Student: The target is an archaeal cobalt chelatase.

Target sequence: MKEDGVSTSMHVCDGCCCGRVEKGHNEVPVDKLKQIWKDKSLNNHVKLVISNCLGHCSMHNVTLIKIDNSRKWIGKLSKQEHYDALVEWACDISKKNEKTEIPNTLVPHLFLPSEI

Starting minibinder: NREKIKMVYYYYEIVDDDDVDFRLYAEKLKSSDKAMRKLRVSLIELNADKEEIKQSSKKEKRNLRKEFRDMKKEFKESMKEYIEKLLQ

The structures are predictions, and every verdict on binding is computed from them rather than measured.

How would you categorise the predicted effect of the binder mutations Val41Ile + Glu45Pro + Glu52Pro + Lys59Asn?

Tutor: Strongly affinity-reducing, with no reliable complex predicted. In the parent sequence, Glu45 hydrogen-bonds to the target's Trp73, while Glu52 bonds to its Ser9 and His11 and pairs with its Lys66. Prolines cannot supply these bonds and probably distort the binder's third helix, which carries both positions.

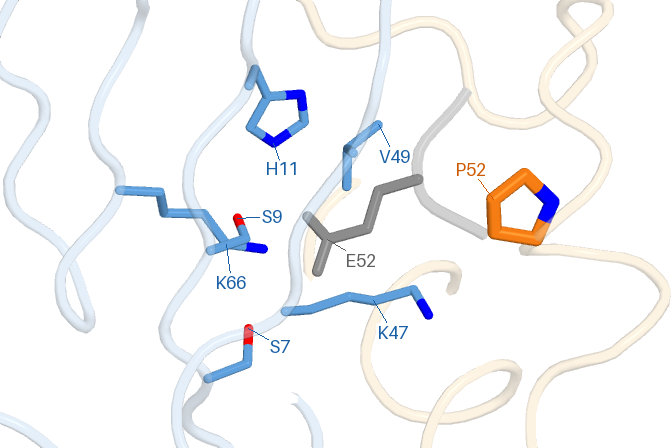
Glu52Pro overlaid on the parent pose near target Ser9, His11 and Lys66, with the old side chain gray, the new one orange and target residues blue. These views use one predicted model apiece and draw its polar contacts as dashes; the text follows the consensus of the predictions, so the two can differ.

Student: What is the expected affinity change for Arg23Met + Arg37Lys + Glu51Tyr + Glu67Thr?

Tutor: None to speak of, so the parent sequence stays. Met23 and Lys37 still touch the target's Cys53 and Ser114, respectively, but without the arginines' hydrogen bonds. Thr67 loses its hold on the target's Ser7 and Lys66. Tyr51 gains contact with the target's Ser51 and Asn52, perhaps offsetting those losses.

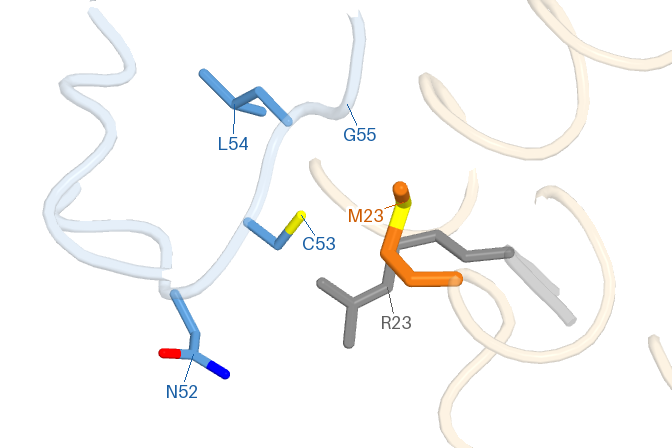
Arg23Met beside target Asn52 and Cys53.

Student: True or false: Glu45Asp + Glu51Leu + Glu52Gln strengthens predicted binding.

Tutor: False; it gets much weaker, and the binder's placement becomes uncertain. Asp45 may be too short to reach the target's Trp73, and neutral Gln52 cannot form a salt bridge with its Lys66.

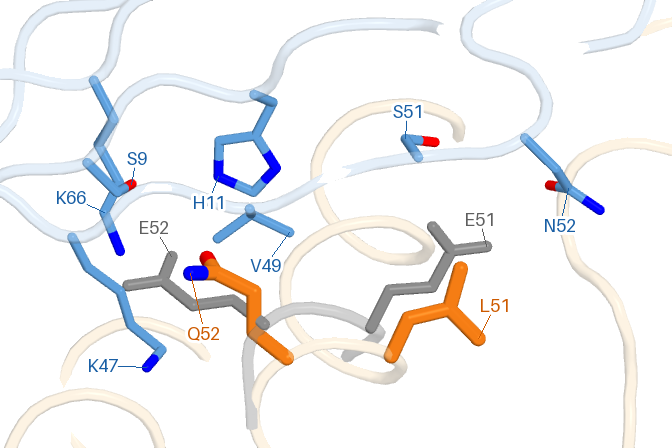
Glu52Gln and Glu51Leu overlaid on the parent pose, near target His11, Ser51 and Lys66.

Student: Where does Ala48Lys + Asp49Phe + Glu52Asp fall in the predictions?

Tutor: Strongly affinity-reducing, without a dependable pose. Binder Ala48 lies close to the target's His11, Leu54 and Leu64, where a long, charged lysine may not fit. Phe49 also gives up salt bridges to the target's Lys66 and Arg71, and Asp52 keeps its charge but shortens its reach.

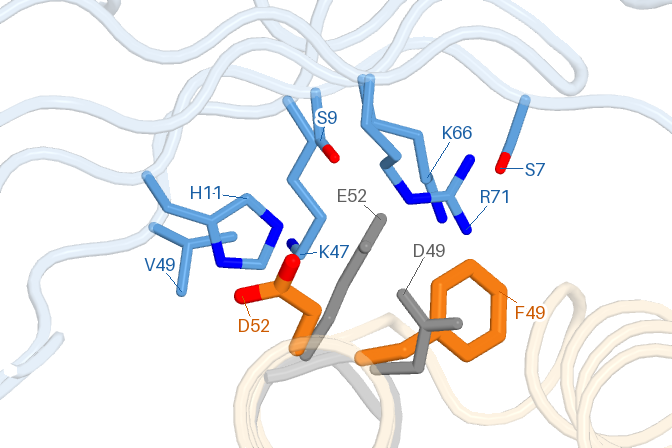
Glu52Asp and Asp49Phe overlaid on the parent pose, near target His11, Lys66 and Arg71.

Student: What affinity change is expected from Ile44Ala + Ala48Asp + Glu51Gln + Ser56Trp?

Tutor: A large decrease, with no credible docking. Alanine removes most of the side chain that binder Ile44 rests against the target's Trp73, and Asp48 would put a charge beside the target's leucines. Either could be costly.

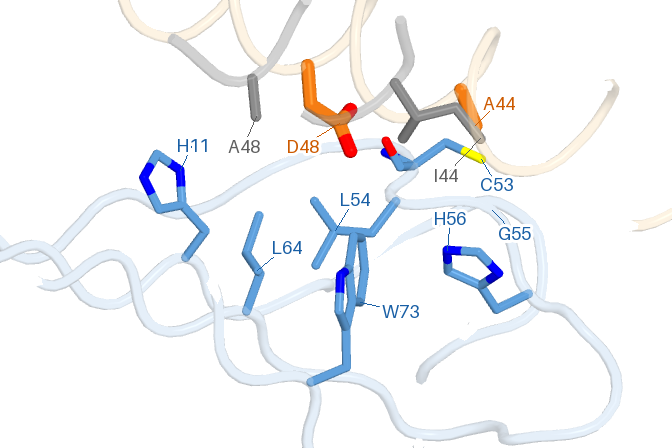
Ile44Ala and Ala48Asp near target His11, Leu54, Leu64 and Trp73.

Student: True or false: Arg23Trp + Val41Glu + Ser56Asp + Glu67His improves modelled binding.

Tutor: False; it weakens sharply, leaving the pose unresolved. Binder Val41 normally sits against the target's Pro113 and Ser114, a spot that may dislike a charge. Trp23 and His67 also replace hydrogen-bonding residues, but the previous candidate that changed both positions held steady, so those bonds seem dispensable.

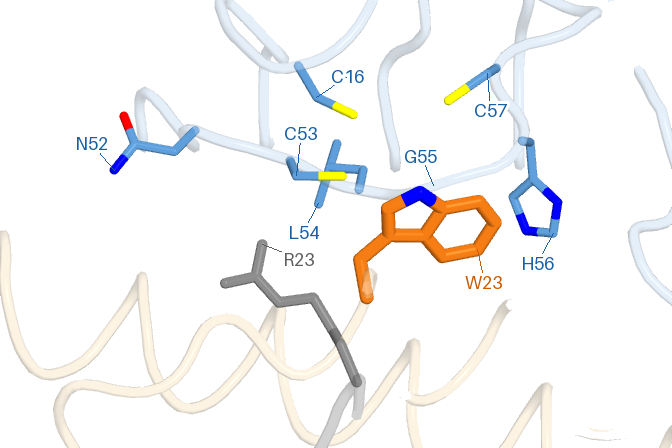
Arg23Trp near target Asn52, Cys53 and Leu54.

Student: How would you classify Arg23Gly + Glu45Lys + Glu52Ala + Glu67Gln?

Tutor: Strongly affinity-reducing in the prediction, which finds no settled complex. Three of the binder's acids vanish from a face lined by the target's Lys47, Lys66 and Arg71. Lys45 would also bring a positive charge to that arginine, plausibly adding repulsion.

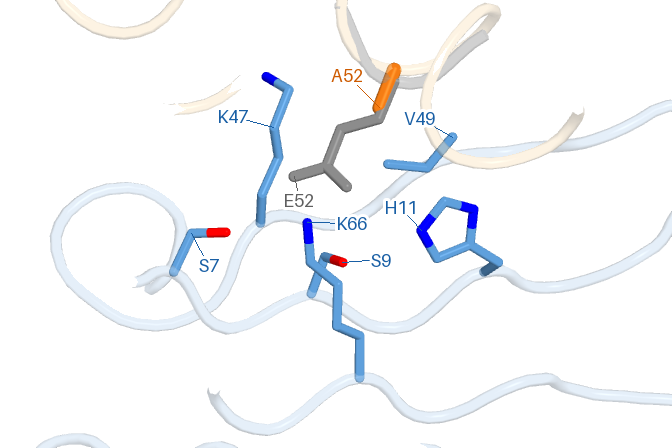
Glu52Ala overlaid on the parent pose, near target Ser9, His11, Lys47 and Lys66.

Student: What should I expect for affinity with Arg40Lys + Ala48Met + Glu51Asn + Gln55Tyr?

Tutor: A large predicted decrease, with no trustworthy pose. Binder Gln55 hydrogen-bonds to the backbone of the target's Ile50, an arrangement tyrosine is unlikely to copy. Met48 may crowd the space that alanine occupies.

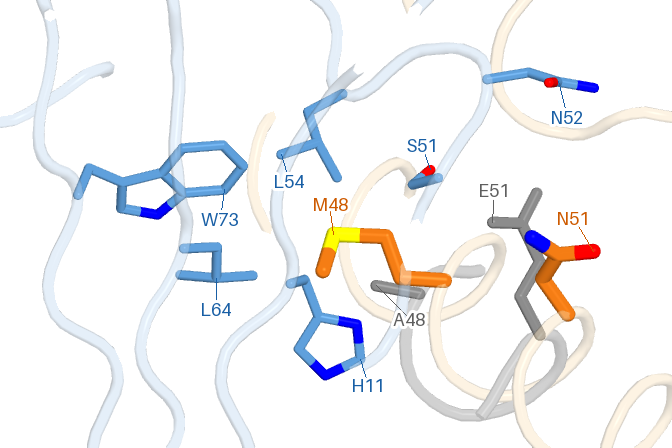
Ala48Met and Glu51Asn near target His11, Ser51, Asn52 and Leu54.

Student: True or false: Val41Ile + Ile44Arg + Ala48Phe + Leu64Phe is predicted to bind more tightly.

Tutor: False; binding is much weaker and the docking unreliable. Arg44 replaces a hydrophobic contact against the target's Trp73 with a charged group. Ile41 and Phe48 add bulk on the same face of the helix, which may hold it away from the target.

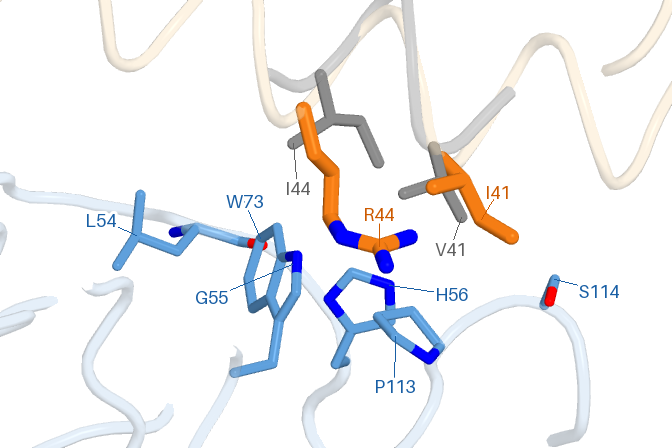
Val41Ile and Ile44Arg overlaid on the parent pose, near target Leu54, Trp73 and Pro113.

Student: Which predicted category fits Ala48Ile + Ser56Tyr + Glu67Arg?

Tutor: Strongly affinity-reducing, with no clear binding position. Arg67 reverses a charge that pairs with the target's Lys66. Branched Ile48 may also be too bulky, despite being hydrophobic like the target's nearby leucines.

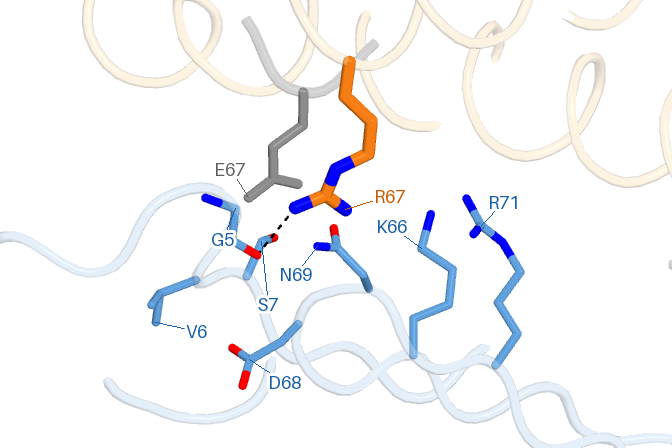
Glu67Arg near target Ser7, Lys66 and Arg71.

Student: What is the expected affinity change for Lys38Gln + Glu52Tyr + Met71Ile?

Tutor: A decrease, though a complex is still predicted. Tyr52 keeps contact with the target's Lys47 and Val49 but loses the bonds to its Ser9, His11 and Lys66. Binder positions 38 and 71 only graze the target before and after, so losing glutamate's polar contacts is the likeliest cause.

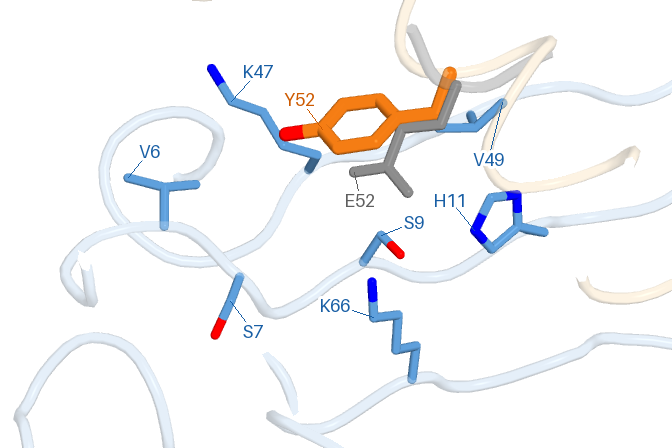
Glu52Tyr among target Ser9, His11, Lys47, Val49 and Lys66.

Student: True or false: Lys34Tyr + Asp49Glu + Glu52Arg + Glu67Thr strengthens computed binding.

Tutor: False; it falls steeply, and no convincing pose remains. Arg52 would place a positive charge between the target's Lys47 and Lys66, where repulsion is likely. Tyr34 also forfeits a salt bridge to the target's Glu115.

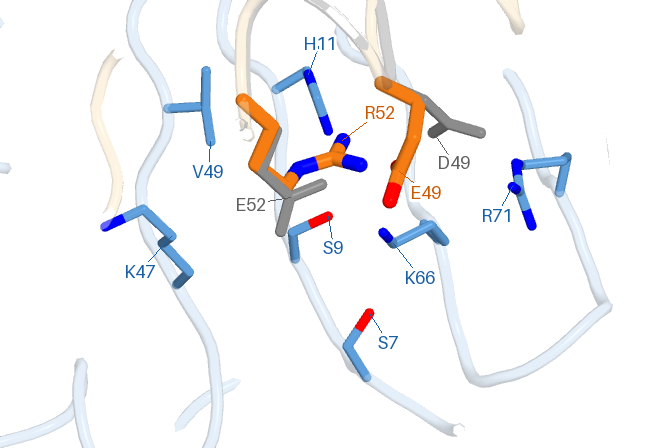
Glu52Arg and Asp49Glu overlaid on the parent pose, near target Lys47, Lys66 and Arg71.

Student: How do the predictions categorise Asp49Asn + Leu64Arg + Glu67Arg?

Tutor: Strongly affinity-reducing, with the placement in doubt. Binder Asp49 and Glu67 both pair with the target's Lys66, and Leu64 lies near it. Removing two acids while adding two arginines probably turns local attraction into repulsion.

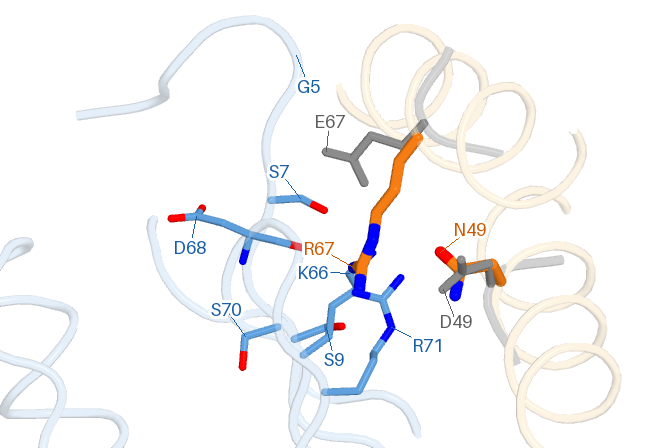
Glu67Arg and Asp49Asn overlaid on the parent pose, near target Ser7, Lys66 and Arg71.

Student: What change in affinity is predicted for Glu45Leu + Ala48Gly + Leu64Phe?

Tutor: A large decrease, with no well-defined complex. Leu45 cannot hydrogen-bond to the target's Trp73. Gly48 cannot crowd anything, but it may loosen the helix and leave a gap, so smaller is not necessarily safer there.

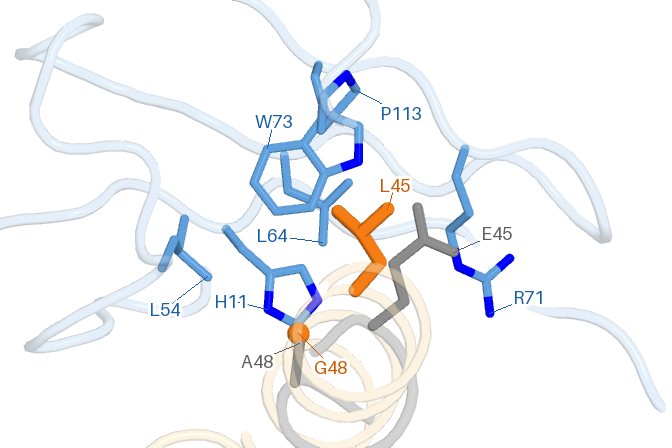
Glu45Leu and Ala48Gly overlaid on the parent pose, near target Leu54, Arg71 and Trp73.

Student: True or false: Arg37Gln + Glu45Thr + Glu52Gln improves predicted binding.

Tutor: False; it gets far weaker, with no dependable docking. The binder loses the acids facing the target's Arg71 and Lys66, along with the arginine that bonds to its Ser114 backbone. All three replacements are polar, which suggests that polarity cannot stand in for charge and reach here.

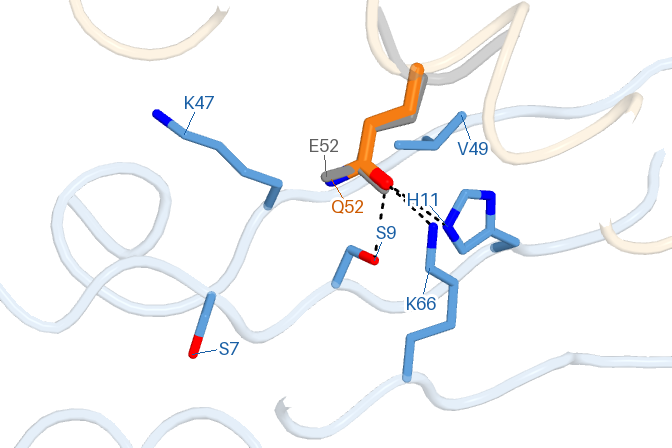
Glu52Gln near target Ser9, His11, Lys47 and Lys66.

Student: How would you categorise Val8Leu + Lys34Arg + Ile44Phe?

Tutor: Affinity-enhancing in the prediction, and this candidate becomes the parent sequence. Where Ile44 rests only against the target's Trp73, Phe44 also covers its Leu54, Gly55 and His56. Arg34 preserves the salt bridge to the target's Glu115, and Leu8 makes no lasting target contact. The broader fit of the aromatic ring is the likeliest explanation, though it is not tested alone.

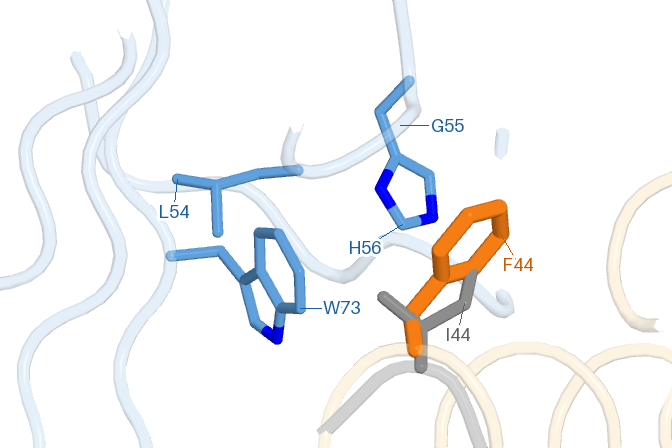
Ile44Phe against target Leu54, Gly55, His56 and Trp73.

Student: What is the expected affinity change for Lys6Arg + Arg23Ala + Asp49Thr + Glu51Gln?

Tutor: An increase, so these mutations join the parent sequence. Gln51 gains contact with the target's Ser51 and Asn52. Ala23 still touches the target's Cys53 but no longer bonds to its backbone, while binder Asn47 now bonds to both that backbone and the target's Asn52. Perhaps the smaller residue makes room. Arg6 has no steady target contact.

The gain comes despite Thr49 giving up the salt bridges to the target's Lys66 and Arg71, and binder Phe44 and Glu52 losing touch with its Trp73 and Ser9, respectively. No single mutation can take the credit.

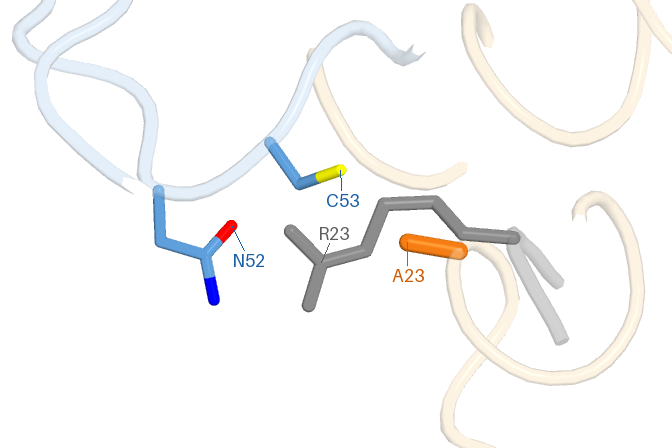
Arg23Ala beside target Asn52 and Cys53.

Student: True or false: Leu29Val + Val41Thr + Asp70Arg strengthens modelled binding.

Tutor: False; it gets much weaker. Arg70 brings a positive charge close to the target's Arg71, suggesting repulsion. Thr41 keeps valine's contacts with the target's Trp73 and Pro113 and adds its His56, but places a hydroxyl in fairly hydrophobic surroundings. Val29 has no steady target contact. The contacts alone hardly explain so large a drop.

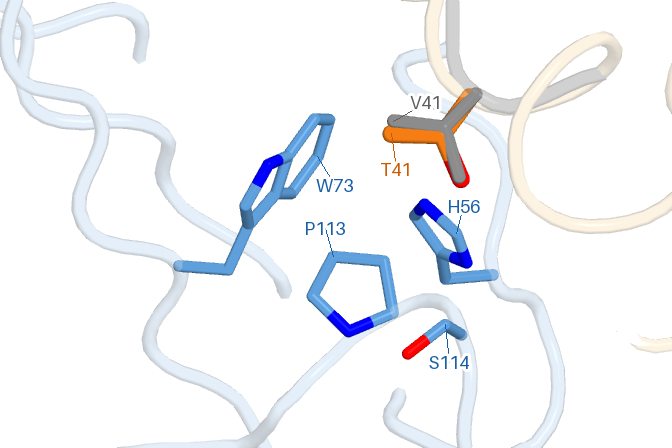
Val41Thr near target His56, Trp73 and Pro113.

Student: Which predicted category suits Phe44Val + Glu45Arg + Gln55Met?

Tutor: Strongly affinity-reducing, with no reliable pose, so the parent sequence stands. Val44 is probably too small to span the target's Leu54, Gly55 and His56. Arg45 would face the target's Arg71, and the Met55 side chain cannot hydrogen-bond to its Ile50 backbone.

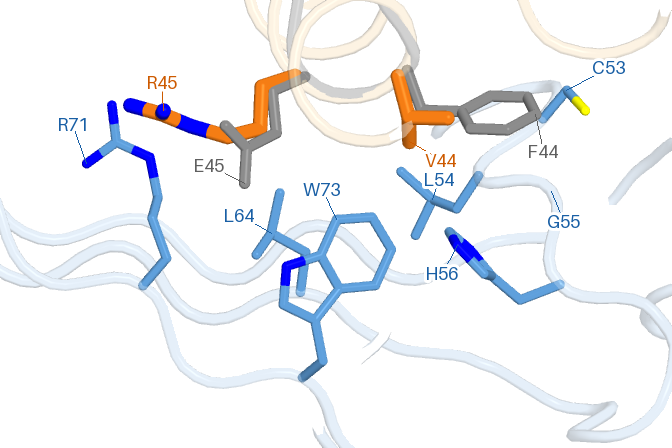
Phe44Val and Glu45Arg overlaid on the parent pose, near target Leu54, His56, Arg71 and Trp73.

Student: Which design comes out best overall?

Tutor: The one carrying Lys6Arg + Val8Leu + Arg23Ala + Lys34Arg + Ile44Phe + Asp49Thr + Glu51Gln. Its interface is modelled with confidence, and its predicted binding is far better than the starting design's.

Final sequence: NREKIRMLYYYYEIVDDDDVDFALYAEKLKSSDRAMRKLRVSLFELNATKQEIKQSSKKEKRNLRKEFRDMKKEFKESMKEYIEKLLQ

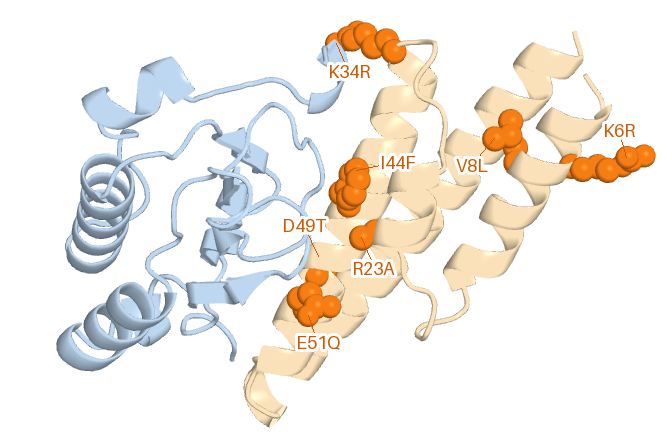
The final complex, with the target pale blue, the binder pale orange and side chains that differ from the start as orange spheres.

Student: What does this target want from a binder?

Tutor: The predictions favor an intact third helix with a closely fitted hydrophobic middle: Val41 against the target's Trp73 and Pro113, aromatic Phe44 over its Leu54 to His56, and small Ala48 beside its His11.

Around that, they favor binder glutamates at 45, 52, 60 and 67, facing the target's Lys47, Lys66 and Arg71, and basic Arg34 and Arg37 toward its Glu115 and Ser114. The binder's neutral polar Asn47, Gln51 and Gln55 suit the target's stretch from Ile50 to Cys53, with small Ala23 alongside. The acids at binder positions 49 and 67 appear negotiable.

The predictions argue against prolines in that helix, a small or charged residue at binder position 44, and added positive charge near the target's basic patch. Every candidate replacing binder Val41, Glu45, Ala48, Glu52 or Gln55 fares worse, so these are best kept, although each is only ever changed alongside other mutations.